Researcher: The target is mouse interferon lambda-3.

Target sequence: DPVPRATRLPVEAKDCHIAQFKSLSPKELQAFKKAKGAIEKRLLEKDMRCSSHLISRAWDLKQLQVQERPKALQAEVALTLKVWENINDSALTTILGQPLHTLSHIHSQLQTCTQLQATAEPKPPSRRLSRWLHRLQEAQSKETPGCLEDSVTSNLFQLLLRDLKCVASGDQCV

Starting binder: GLSDEEILEEEMKVYSKEHAAYREALRKKVPGGEAAVALGVSPSSLAGYSPEDLREIARLQRAIAIYDRWLEEVQALLN

Computed backbone of the complex, before any changes:
Amino acid sequence: DPVPRATRLPVEAKDCHIAQFKSLSPKELQAFKKAKGAIEKRLLEKDMRCSSHLISRAWDLKQLQVQERPKALQAEVALTLKVWENINDSALTTILGQPLHTLSHIHSQLQTCTQLQATAEPKPPSRRLSRWLHRLQEAQSKETPGCLEDSVTSNLFQLLLRDLKCVASGDQCV
Amino acid sequence: GLSDEEILEEEMKVYSKEHAAYREALRKKVPGGEAAVALGVSPSSLAGYSPEDLREIARLQRAIAIYDRWLEEVQALLN
Repeated sequence: DPVPRATRLPVEAKDCHIAQFKSLSPKELQAFKKAKGAIEKRLLEKDMRCSSHLISRAWDLKQLQVQERPKALQAEVALTLKVWENINDSALTTILGQPLHTLSHIHSQLQTCTQLQATAEPKPPSRRLSRWLHRLQEAQSKETPGCLEDSVTSNLFQLLLRDLKCVASGDQCV
Repeated sequence: GLSDEEILEEEMKVYSKEHAAYREALRKKVPGGEAAVALGVSPSSLAGYSPEDLREIARLQRAIAIYDRWLEEVQALLN
């Protein structure tokens, strides 16, 4: 069969191991801190005027239904990966290596987890999720590269210490 | 290893120090103008400054605005 049917499920739950990211190791966290600091130093050297905080949000992922949280996190991880991978600065290549590897691993797990959620509970996205996804897309299309770098880098520890922890905790994140 | 809170507290400490240093530098450059500059007054409205001085003032304003934003974000995570 050259085109598998959509009802053929991947290995359930066994391939969605997001719980492993409840706590990043001290070494991983230090690598992220180093990367964030290096990017911030680069941003201070630029002539940037950023009028929008499209990625900034006042609400917490726990205000989404548990099933929707992986998709919300997946989108911000994907944007962060895309932006950091496109930084054209050879001085950052070594510093970004481990952080990019960790983010890619998180993203891969989130892709698996969101596919399992969509198959198990196919619903249209809530208004809050839809607005979040739209804001991330809008930031990507409307912000200058430097402002987008600032936006995703400023969001890093909310992503790692709040959002990822919440998604990794599942229904215990209340 | 560093806890989540320790990472954020360390960032807050660094940002606060740099923010204060940039504000002091601006205050020295534009005496009496710190409040006006903090409100985003255009460099072009600052009569009596050379183009070089205006570029430096603009750079300091950008740095202060960036640190204001970074401080706000870290504080929100600590709360």

Modeller: All structures and binding outcomes here are computed predictions, untested by experiment.

Researcher: The first trial makes p.Leu8Ile in binder helix 1 and p.Leu78Glu in helix 3. Leu8 rests on target Leu161, while Leu78 grazes target Arg162. What happens?

Modeller: Predicted affinity falls sharply, and no reliable pose emerges. Branching near the helix backbone or the added charge could be responsible. The starting design remains the baseline.

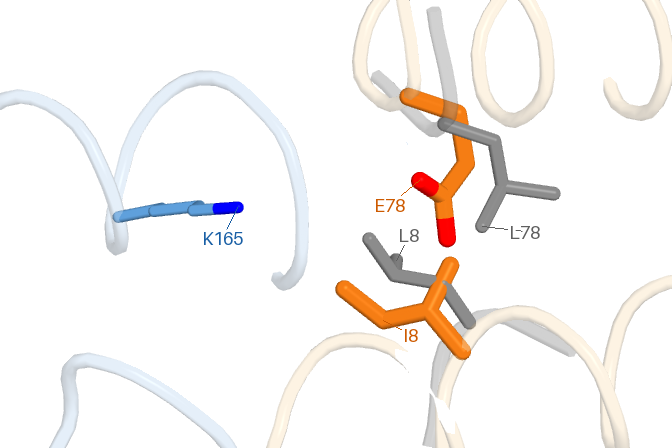
Mutations p.Leu8Ile and p.Leu78Glu with target Lys165, the old binder overlaid on the new pose; old side chains are gray, new ones orange and target residues blue. In every panel, a dashed line is a polar contact in that particular model; some don't hold up in repeat predictions, and the text doesn't count them.

Researcher: What about p.Asp4Glu and p.Glu11Asp in helix 1? Asp4 touches target Leu161 and pairs with Lys165; Glu11 lies against target Lys36 and Phe157, near the similarly charged Glu40.

Modeller: Predicted affinity is lower, so both are dropped. Glu4 keeps the old contacts, while Asp11 trades its packing for a salt bridge to target Lys33, and binder Glu10 loses its own bridge there. The neighboring acids may compete for that lysine.

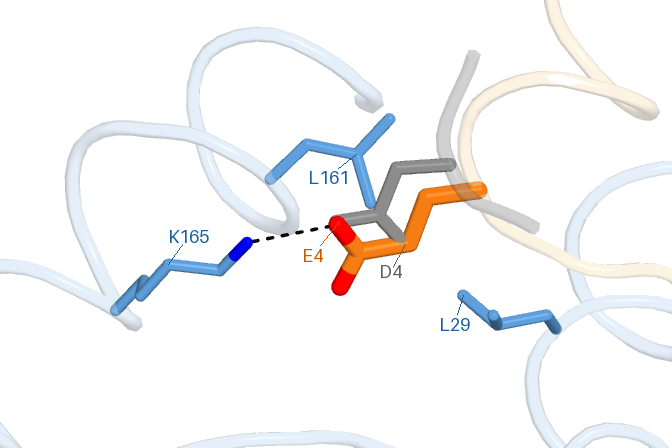
Mutation p.Asp4Glu with target Leu29, Leu161 and Lys165.

Researcher: Next come p.Glu10Gln, p.Glu11Asp and p.Glu73Ser. Glu10 pairs with target Lys33, Glu11 meets Lys36 and Phe157, and Glu73 in helix 3 hydrogen-bonds to target Ser154.

Modeller: Predicted affinity rises, and this becomes the baseline. Asp11 bridges target Lys33 and Lys36, Gln10 still leans on Lys33, and Ser73 only brushes Ser154. Binder Trp70 also reaches target Leu43. Neutralizing position 10 may free the lysines for Asp11, though no mutation is isolated.

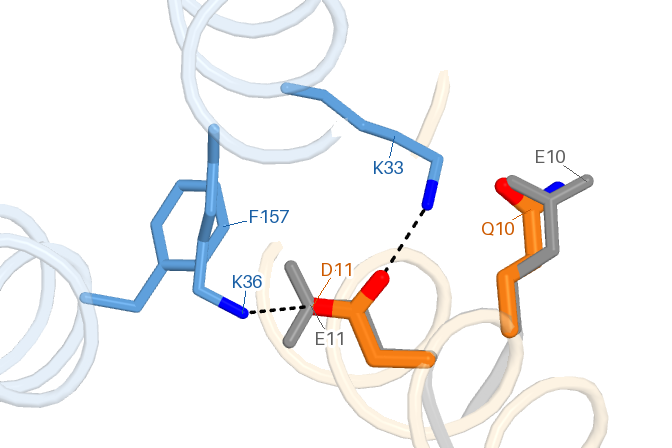
Mutations p.Glu11Asp and p.Glu10Gln with target Lys33, Lys36 and Phe157.

Researcher: And p.Leu2Tyr with p.Gln10Trp? Leu2, in a loop, skims target Leu29 and Gln30, while Gln10 touches Lys33.

Modeller: Predicted affinity is much lower. Both rings meet target Lys33 and Tyr2 also covers Gln30, but binder Trp70 loses target Leu43. These contacts do not readily explain so large a loss.

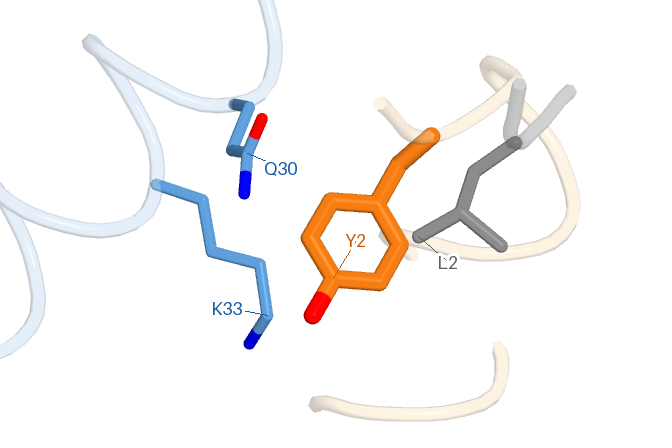
Mutation p.Leu2Tyr with target Gln30 and Lys33.

Researcher: Consider p.Asp11Trp with p.Gln61Trp and p.Arg62Leu in helix 3. Asp11 bridges target Lys33 and Lys36, Gln61 grazes target Arg49, and Arg62 pairs with target Asp47.

Modeller: Predicted affinity falls steeply, leaving the binder's placement uncertain. Swapping salt bridges for bulky hydrophobic groups may suit this charged surface poorly, but the blame cannot be divided.

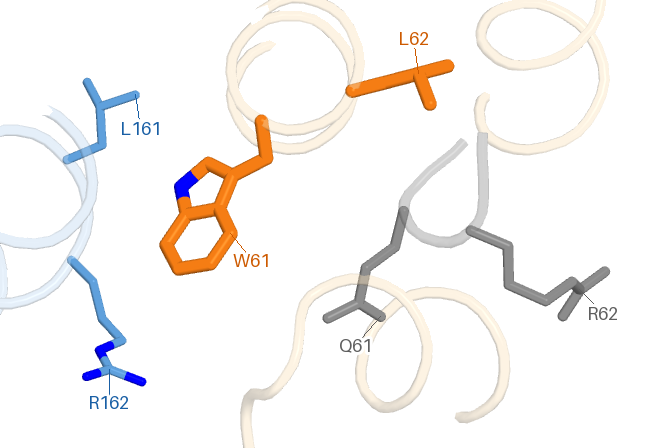
Mutations p.Arg62Leu and p.Gln61Trp with target Leu161 and Arg162, the old binder overlaid on the new pose.

Researcher: What does p.Ala65Glu do alone? Ala65, in helix 3, has no consistent target contact.

Modeller: Predicted affinity is about unchanged, so the baseline stays. Glu65 gains a salt bridge to target Arg49, while binder Arg62 loses its bridge to target Asp47 and bonds to the backbone of Leu43 and Leu44. The gains and losses may cancel.

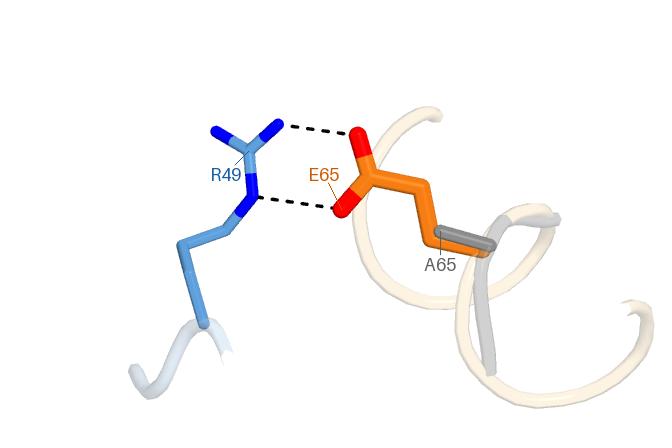
Mutation p.Ala65Glu with target Arg49.

Researcher: How about p.Asp4Ile, p.Leu8Ile and p.Ile66Phe? Asp4 and Leu8 contact target Leu161, Asp4 also bridges Lys165, and Ile66 in helix 3 sits on target Leu44.

Modeller: Predicted affinity holds roughly level, and none is kept. Ile4 retains only the packing, Ile8 loses steady contact, and Phe66 spreads over target Glu40, Leu43 and Leu44. Binder Tyr15 loses its hydrogen bonds to target Lys36 and Glu40. The new ring may offset these losses. Since Ile8 is tolerated here, p.Leu78Glu becomes the likelier culprit in the first trial.

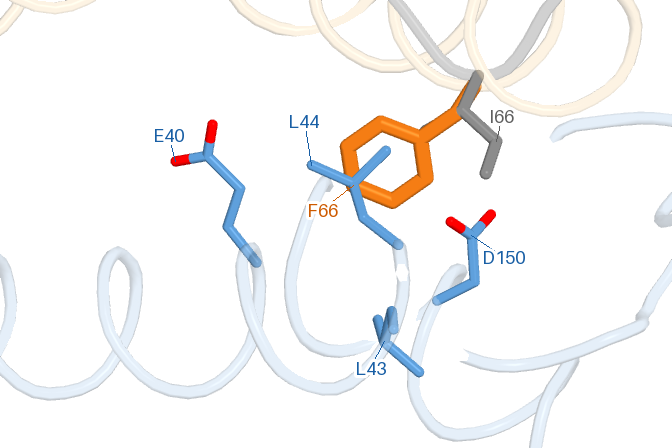
Mutation p.Ile66Phe with target Glu40, Leu43, Leu44 and Asp150.

Researcher: Then p.Leu8Tyr and p.Leu77Ala? Leu8 touches target Leu161; Leu77, in helix 3, lies against target Phe157 and Gln158, with a backbone hydrogen bond to Arg162.

Modeller: There is little change in predicted affinity, and the baseline stands. The pose shifts: Tyr8 takes over Phe157 and Gln158, bonding to the latter's backbone, while Ala77 keeps only its backbone bond. The larger ring seems to fill the space that Leu77 vacates.

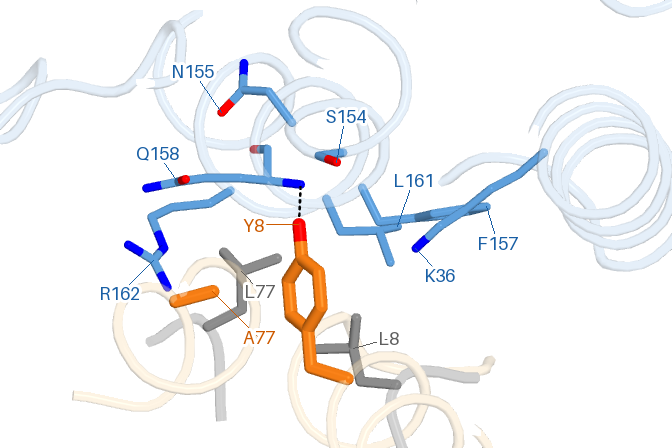
Mutations p.Leu8Tyr and p.Leu77Ala with target Phe157, Gln158, Leu161 and Arg162.

Researcher: Another trial combines p.Asp11Tyr and p.Ala63Leu. Asp11 pairs with target Lys33 and Lys36, and Ala63 in helix 3 just reaches target Leu44.

Modeller: Predicted affinity is slightly higher, and both join the baseline. Tyr11 lies against target Lys36 and Phe157, and Leu63 settles on Leu44. Added nonpolar contact plausibly outweighs the lost salt bridges, although either mutation could carry the gain.

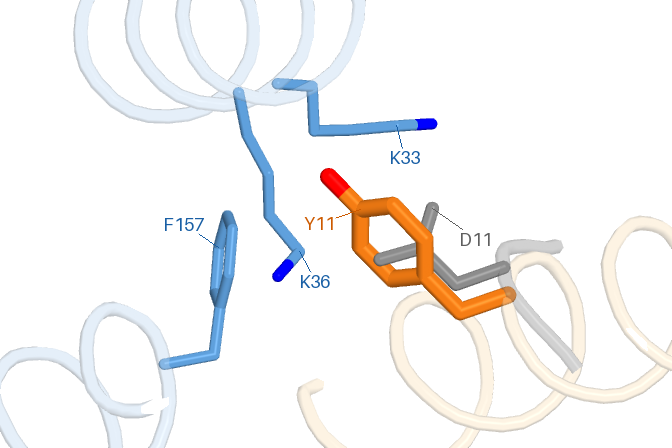
Mutation p.Asp11Tyr with target Lys33, Lys36 and Phe157.

Researcher: What follows from p.Tyr15Arg and p.Leu77Gln? Tyr15, in helix 1, touches and hydrogen-bonds to target Glu40. Leu77 contacts target Phe157, Gln158 and Arg162.

Modeller: Predicted affinity falls a long way, with no dependable pose. Polar Gln77 may serve Phe157 poorly with no Tyr8 to compensate, and Arg15 gives up a ring while adding positive charge near target Lys36.

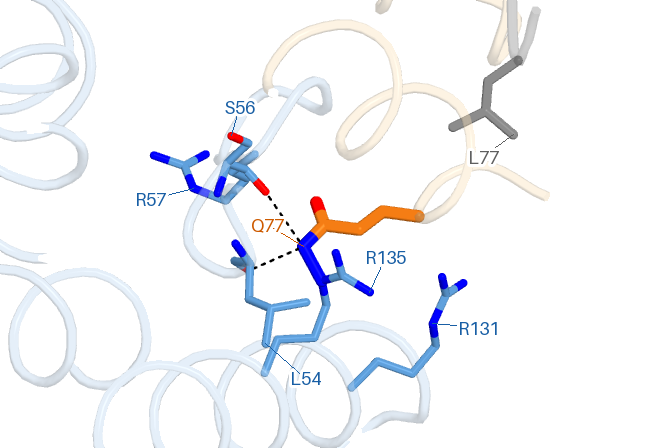
Mutation p.Leu77Gln with target Leu54, Ser56 and Arg57, the old binder overlaid on the new pose.

Researcher: And p.Asp4Ser, p.Trp70Asp and p.Asn79Glu? Asp4 meets target Leu161 and Lys165. Trp70, in helix 3, covers target Glu40 and Leu44 and hydrogen-bonds to Asp150. Terminal Asn79 brushes target Arg162.

Modeller: Predicted affinity is far lower, and the binder cannot be placed with confidence. Asp70 is a natural suspect, replacing a large ring with negative charge between target acids, but it is not tested alone.

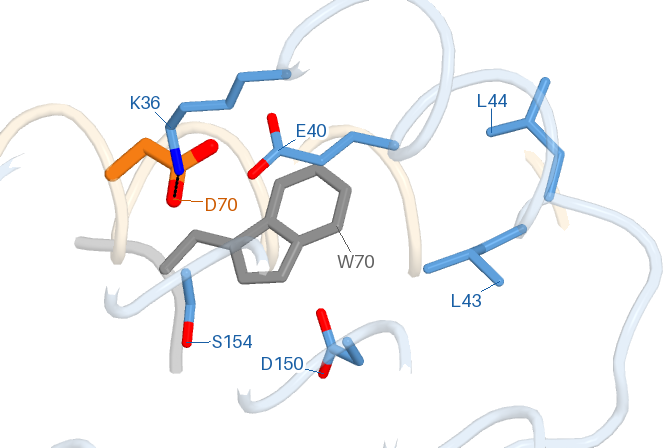
Mutation p.Trp70Asp with target Glu40, Leu43, Leu44 and Asp150.

Researcher: Take p.Tyr11Leu, p.Arg69Thr and p.Asn79Gln. Tyr11 touches target Lys36 and Phe157, and Asn79 grazes Arg162. Arg69, in helix 3, bridges target Asp150 and bonds to the Cys50 backbone.

Modeller: This brings a large fall in predicted affinity and an unresolved pose. Threonine lacks arginine's reach and charge, which may matter at Asp150; losing the Tyr11 ring could contribute.

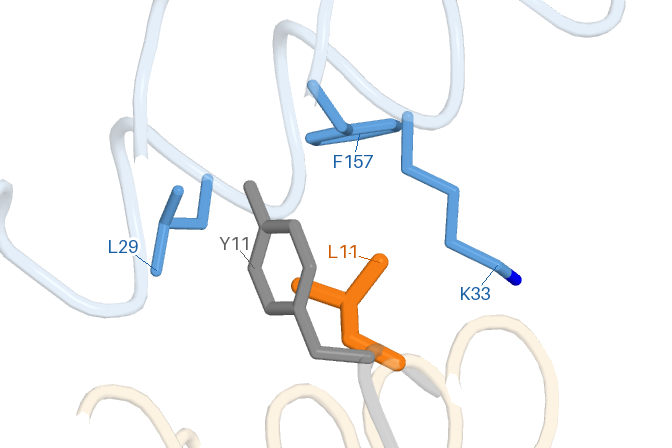
Mutation p.Tyr11Leu with target Leu29, Lys33 and Phe157, the old binder overlaid on the new pose.

Researcher: What about p.Val14Lys? Val14, in helix 1, makes no lasting contact with the target.

Modeller: Predicted affinity rises slightly, and Lys14 enters the baseline. It only skims target Glu40, while binder Leu8 gains contact with target Phe157. Loose attraction to the acid is a plausible reason, although no salt bridge appears.

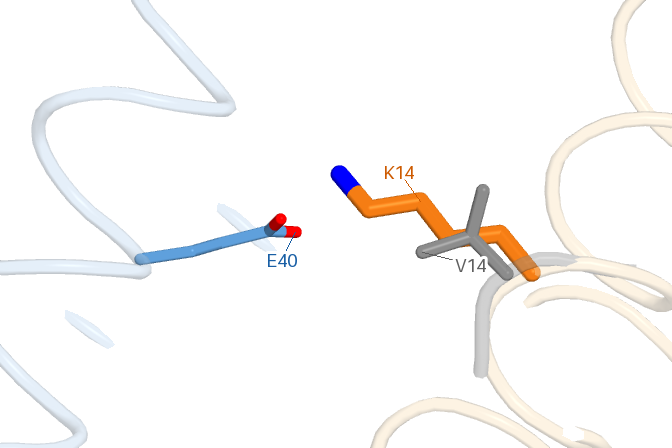
Mutation p.Val14Lys with target Glu40.

Researcher: Next are p.Ile7Tyr in helix 1 and p.Ser73Gln. Ile7 now only brushes target Leu29 and Lys33, as Ser73 does target Ser154.

Modeller: Predicted affinity falls substantially. Tyr7 meets target Lys33 and Phe157, and Gln73 touches Ser154 and bonds to Gln158. However, binder Asp4 loses its salt bridge, and Leu8 and Tyr11 leave target Leu161 and Phe157 respectively. The larger side chains may displace more useful contacts than they add.

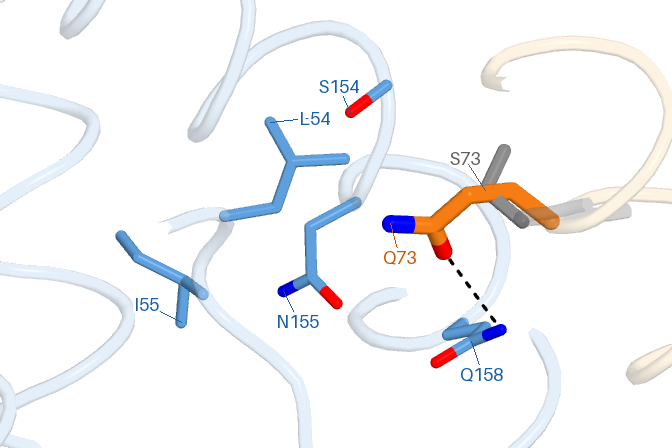
Mutation p.Ser73Gln with target Ser154, Asn155 and Gln158.

Researcher: How do p.Tyr11Gln, p.Arg69Tyr and p.Ser73Arg fare? Tyr11 rests on target Lys36 and Phe157, Arg69 engages target Cys50, His53 and Asp150, and Ser73 skims Ser154.

Modeller: Predicted affinity is much lower, without a trustworthy pose. Removing the Tyr11 ring and Arg69 charge together may again be the cause, and Arg73 could add crowding.

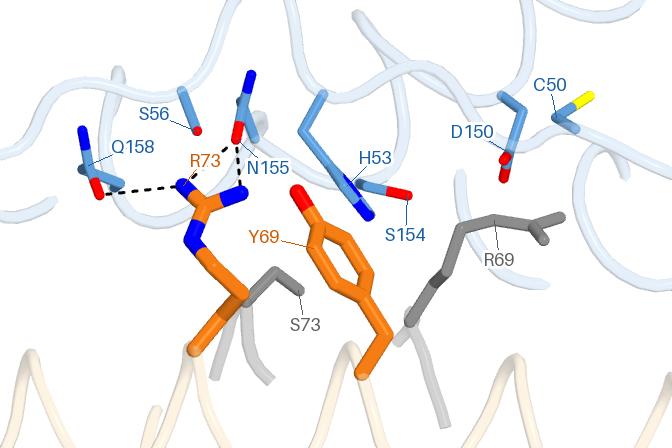
Mutations p.Arg69Tyr and p.Ser73Arg with target Cys50, His53, Asp150 and Ser154.

Researcher: And p.Trp70His by itself? Trp70 spans target Glu40, Leu43 and Leu44 and hydrogen-bonds to Asp150.

Modeller: Predicted affinity falls sharply. His70 merely grazes target Glu40 and Ser154, and binder Arg62 loses its bonds to the target backbone. This isolates position 70: the smaller, more polar ring apparently cannot cover the leucines and reach Asp150.

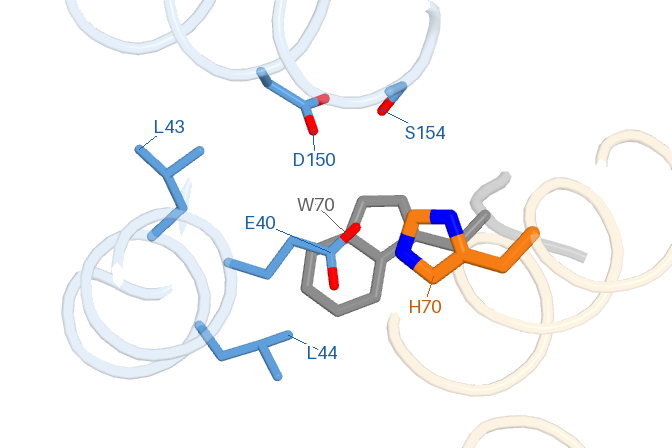
Mutation p.Trp70His with target Glu40, Leu43, Leu44, Asp150 and Ser154.

Researcher: What of p.Arg69Asp with p.Trp70Arg? Both original residues engage target Asp150, with Arg69 also at Cys50 and His53, and Trp70 at Glu40 and the leucines.

Modeller: Predicted affinity is far lower. Asp69 bonds to target His53 and bridges Arg57, while Arg70 lies only on Glu40. The new polar contacts probably cannot repay the loss of Asp150 and the leucine packing.

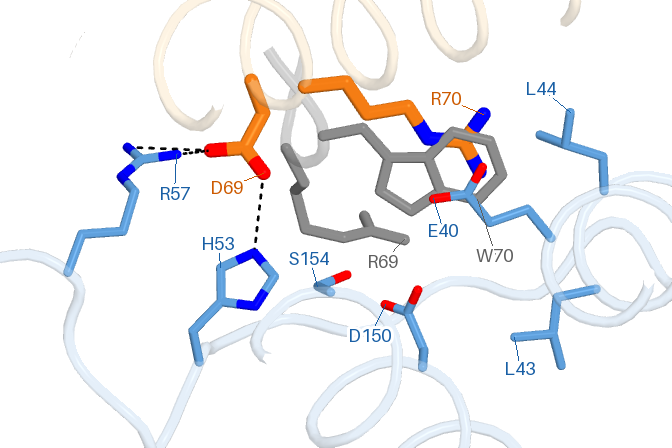
Mutations p.Arg69Asp and p.Trp70Arg with target Glu40, His53, Arg57 and Asp150.

Researcher: Then p.Arg62Trp and p.Leu77Trp? Arg62 touches target Asp47 and bonds to the backbone of Leu44 and Lys46. Leu77 sits against target Phe157, Gln158 and Arg162.

Modeller: A steep fall in predicted affinity follows, with no convincing placement. Tryptophan may lack the flexible hydrogen bonding of Arg62, or be too bulky at position 77.

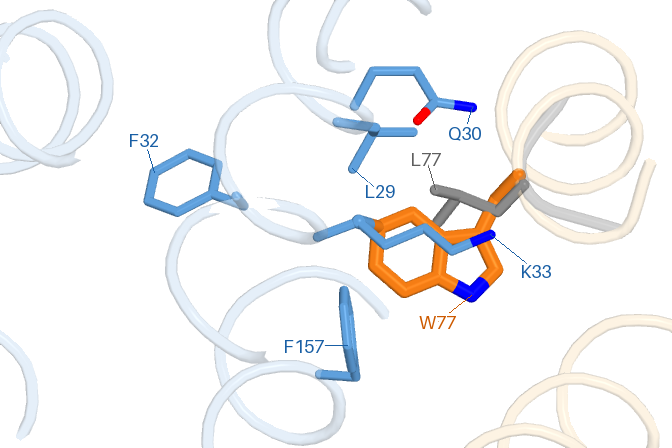
Mutation p.Leu77Trp with target Leu29, Lys33 and Phe157, the old binder overlaid on the new pose.

Researcher: What about p.Arg62Gln, p.Arg69Asp and p.Trp70Leu? Arg62 contacts target Leu44, Lys46 and Asp47, while Arg69 and Trp70 share target Asp150 and rest on His53 and the leucines respectively.

Modeller: Predicted affinity falls greatly, and the binder docks differently. Gln62 meets target Gln172, Asp69 brushes target Ser23 and Lys165, and Leu70 lies on target Leu161 and Lys165. Helix 3 has probably lost the anchors for its original site.

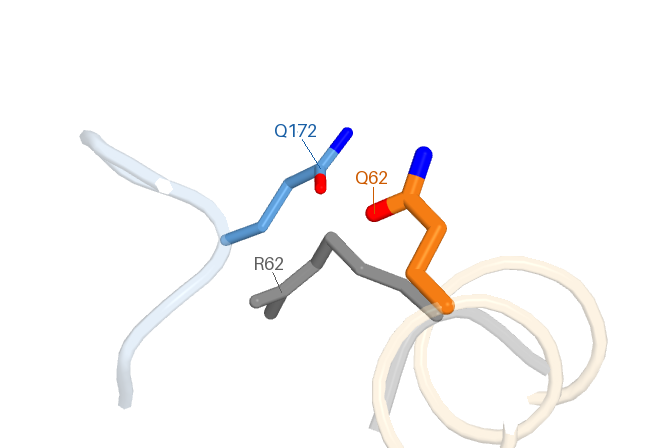
Mutation p.Arg62Gln with target Gln172, the old binder overlaid on the new pose.

Researcher: Which design is best overall?

Modeller: The one carrying p.Glu10Gln, p.Glu11Tyr (by way of aspartate), p.Val14Lys, p.Ala63Leu and p.Glu73Ser. Its predicted affinity is far higher than the starting binder's, and its interface is modelled with confidence.

Final binder: GLSDEEILEQYMKKYSKEHAAYREALRKKVPGGEAAVALGVSPSSLAGYSPEDLREIARLQRLIAIYDRWLESVQALLN

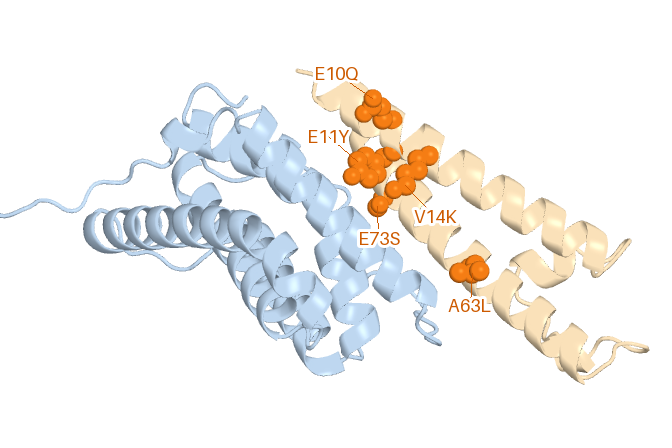
The final complex, with the target pale blue, the binder pale orange and side chains that differ from the start as orange spheres.

Researcher: So what does this target want from a binder?

Modeller: The predictions favor tryptophan at binder position 70 most clearly, covering target Glu40, Leu43 and Leu44 and bonding to Asp150. Binder Leu63, Ile66 and Tyr67 add hydrophobic packing around target Leu44. Long, positive side chains appear preferred nearby, Arg62 for the target backbone near Asp47 and Arg69 for Asp150, although neither is mutated alone.

Target Phe157 and Leu161 favor nonpolar cover, supplied by binder Leu8, Tyr11 and Leu77, with Asp4 pairing with target Lys165 alongside. Near target Glu40, the best design retains binder Tyr15, and a lysine at position 14 helps slightly. It also has neutral Gln10 and small Ser73.

The predictions disfavor replacing Trp70, along with combinations that remove the arginines, make Leu77 or Leu78 polar, or put large rings at binder positions 2, 7 and 10. An extra salt bridge or ring contact seems to offer little when it costs an existing interaction.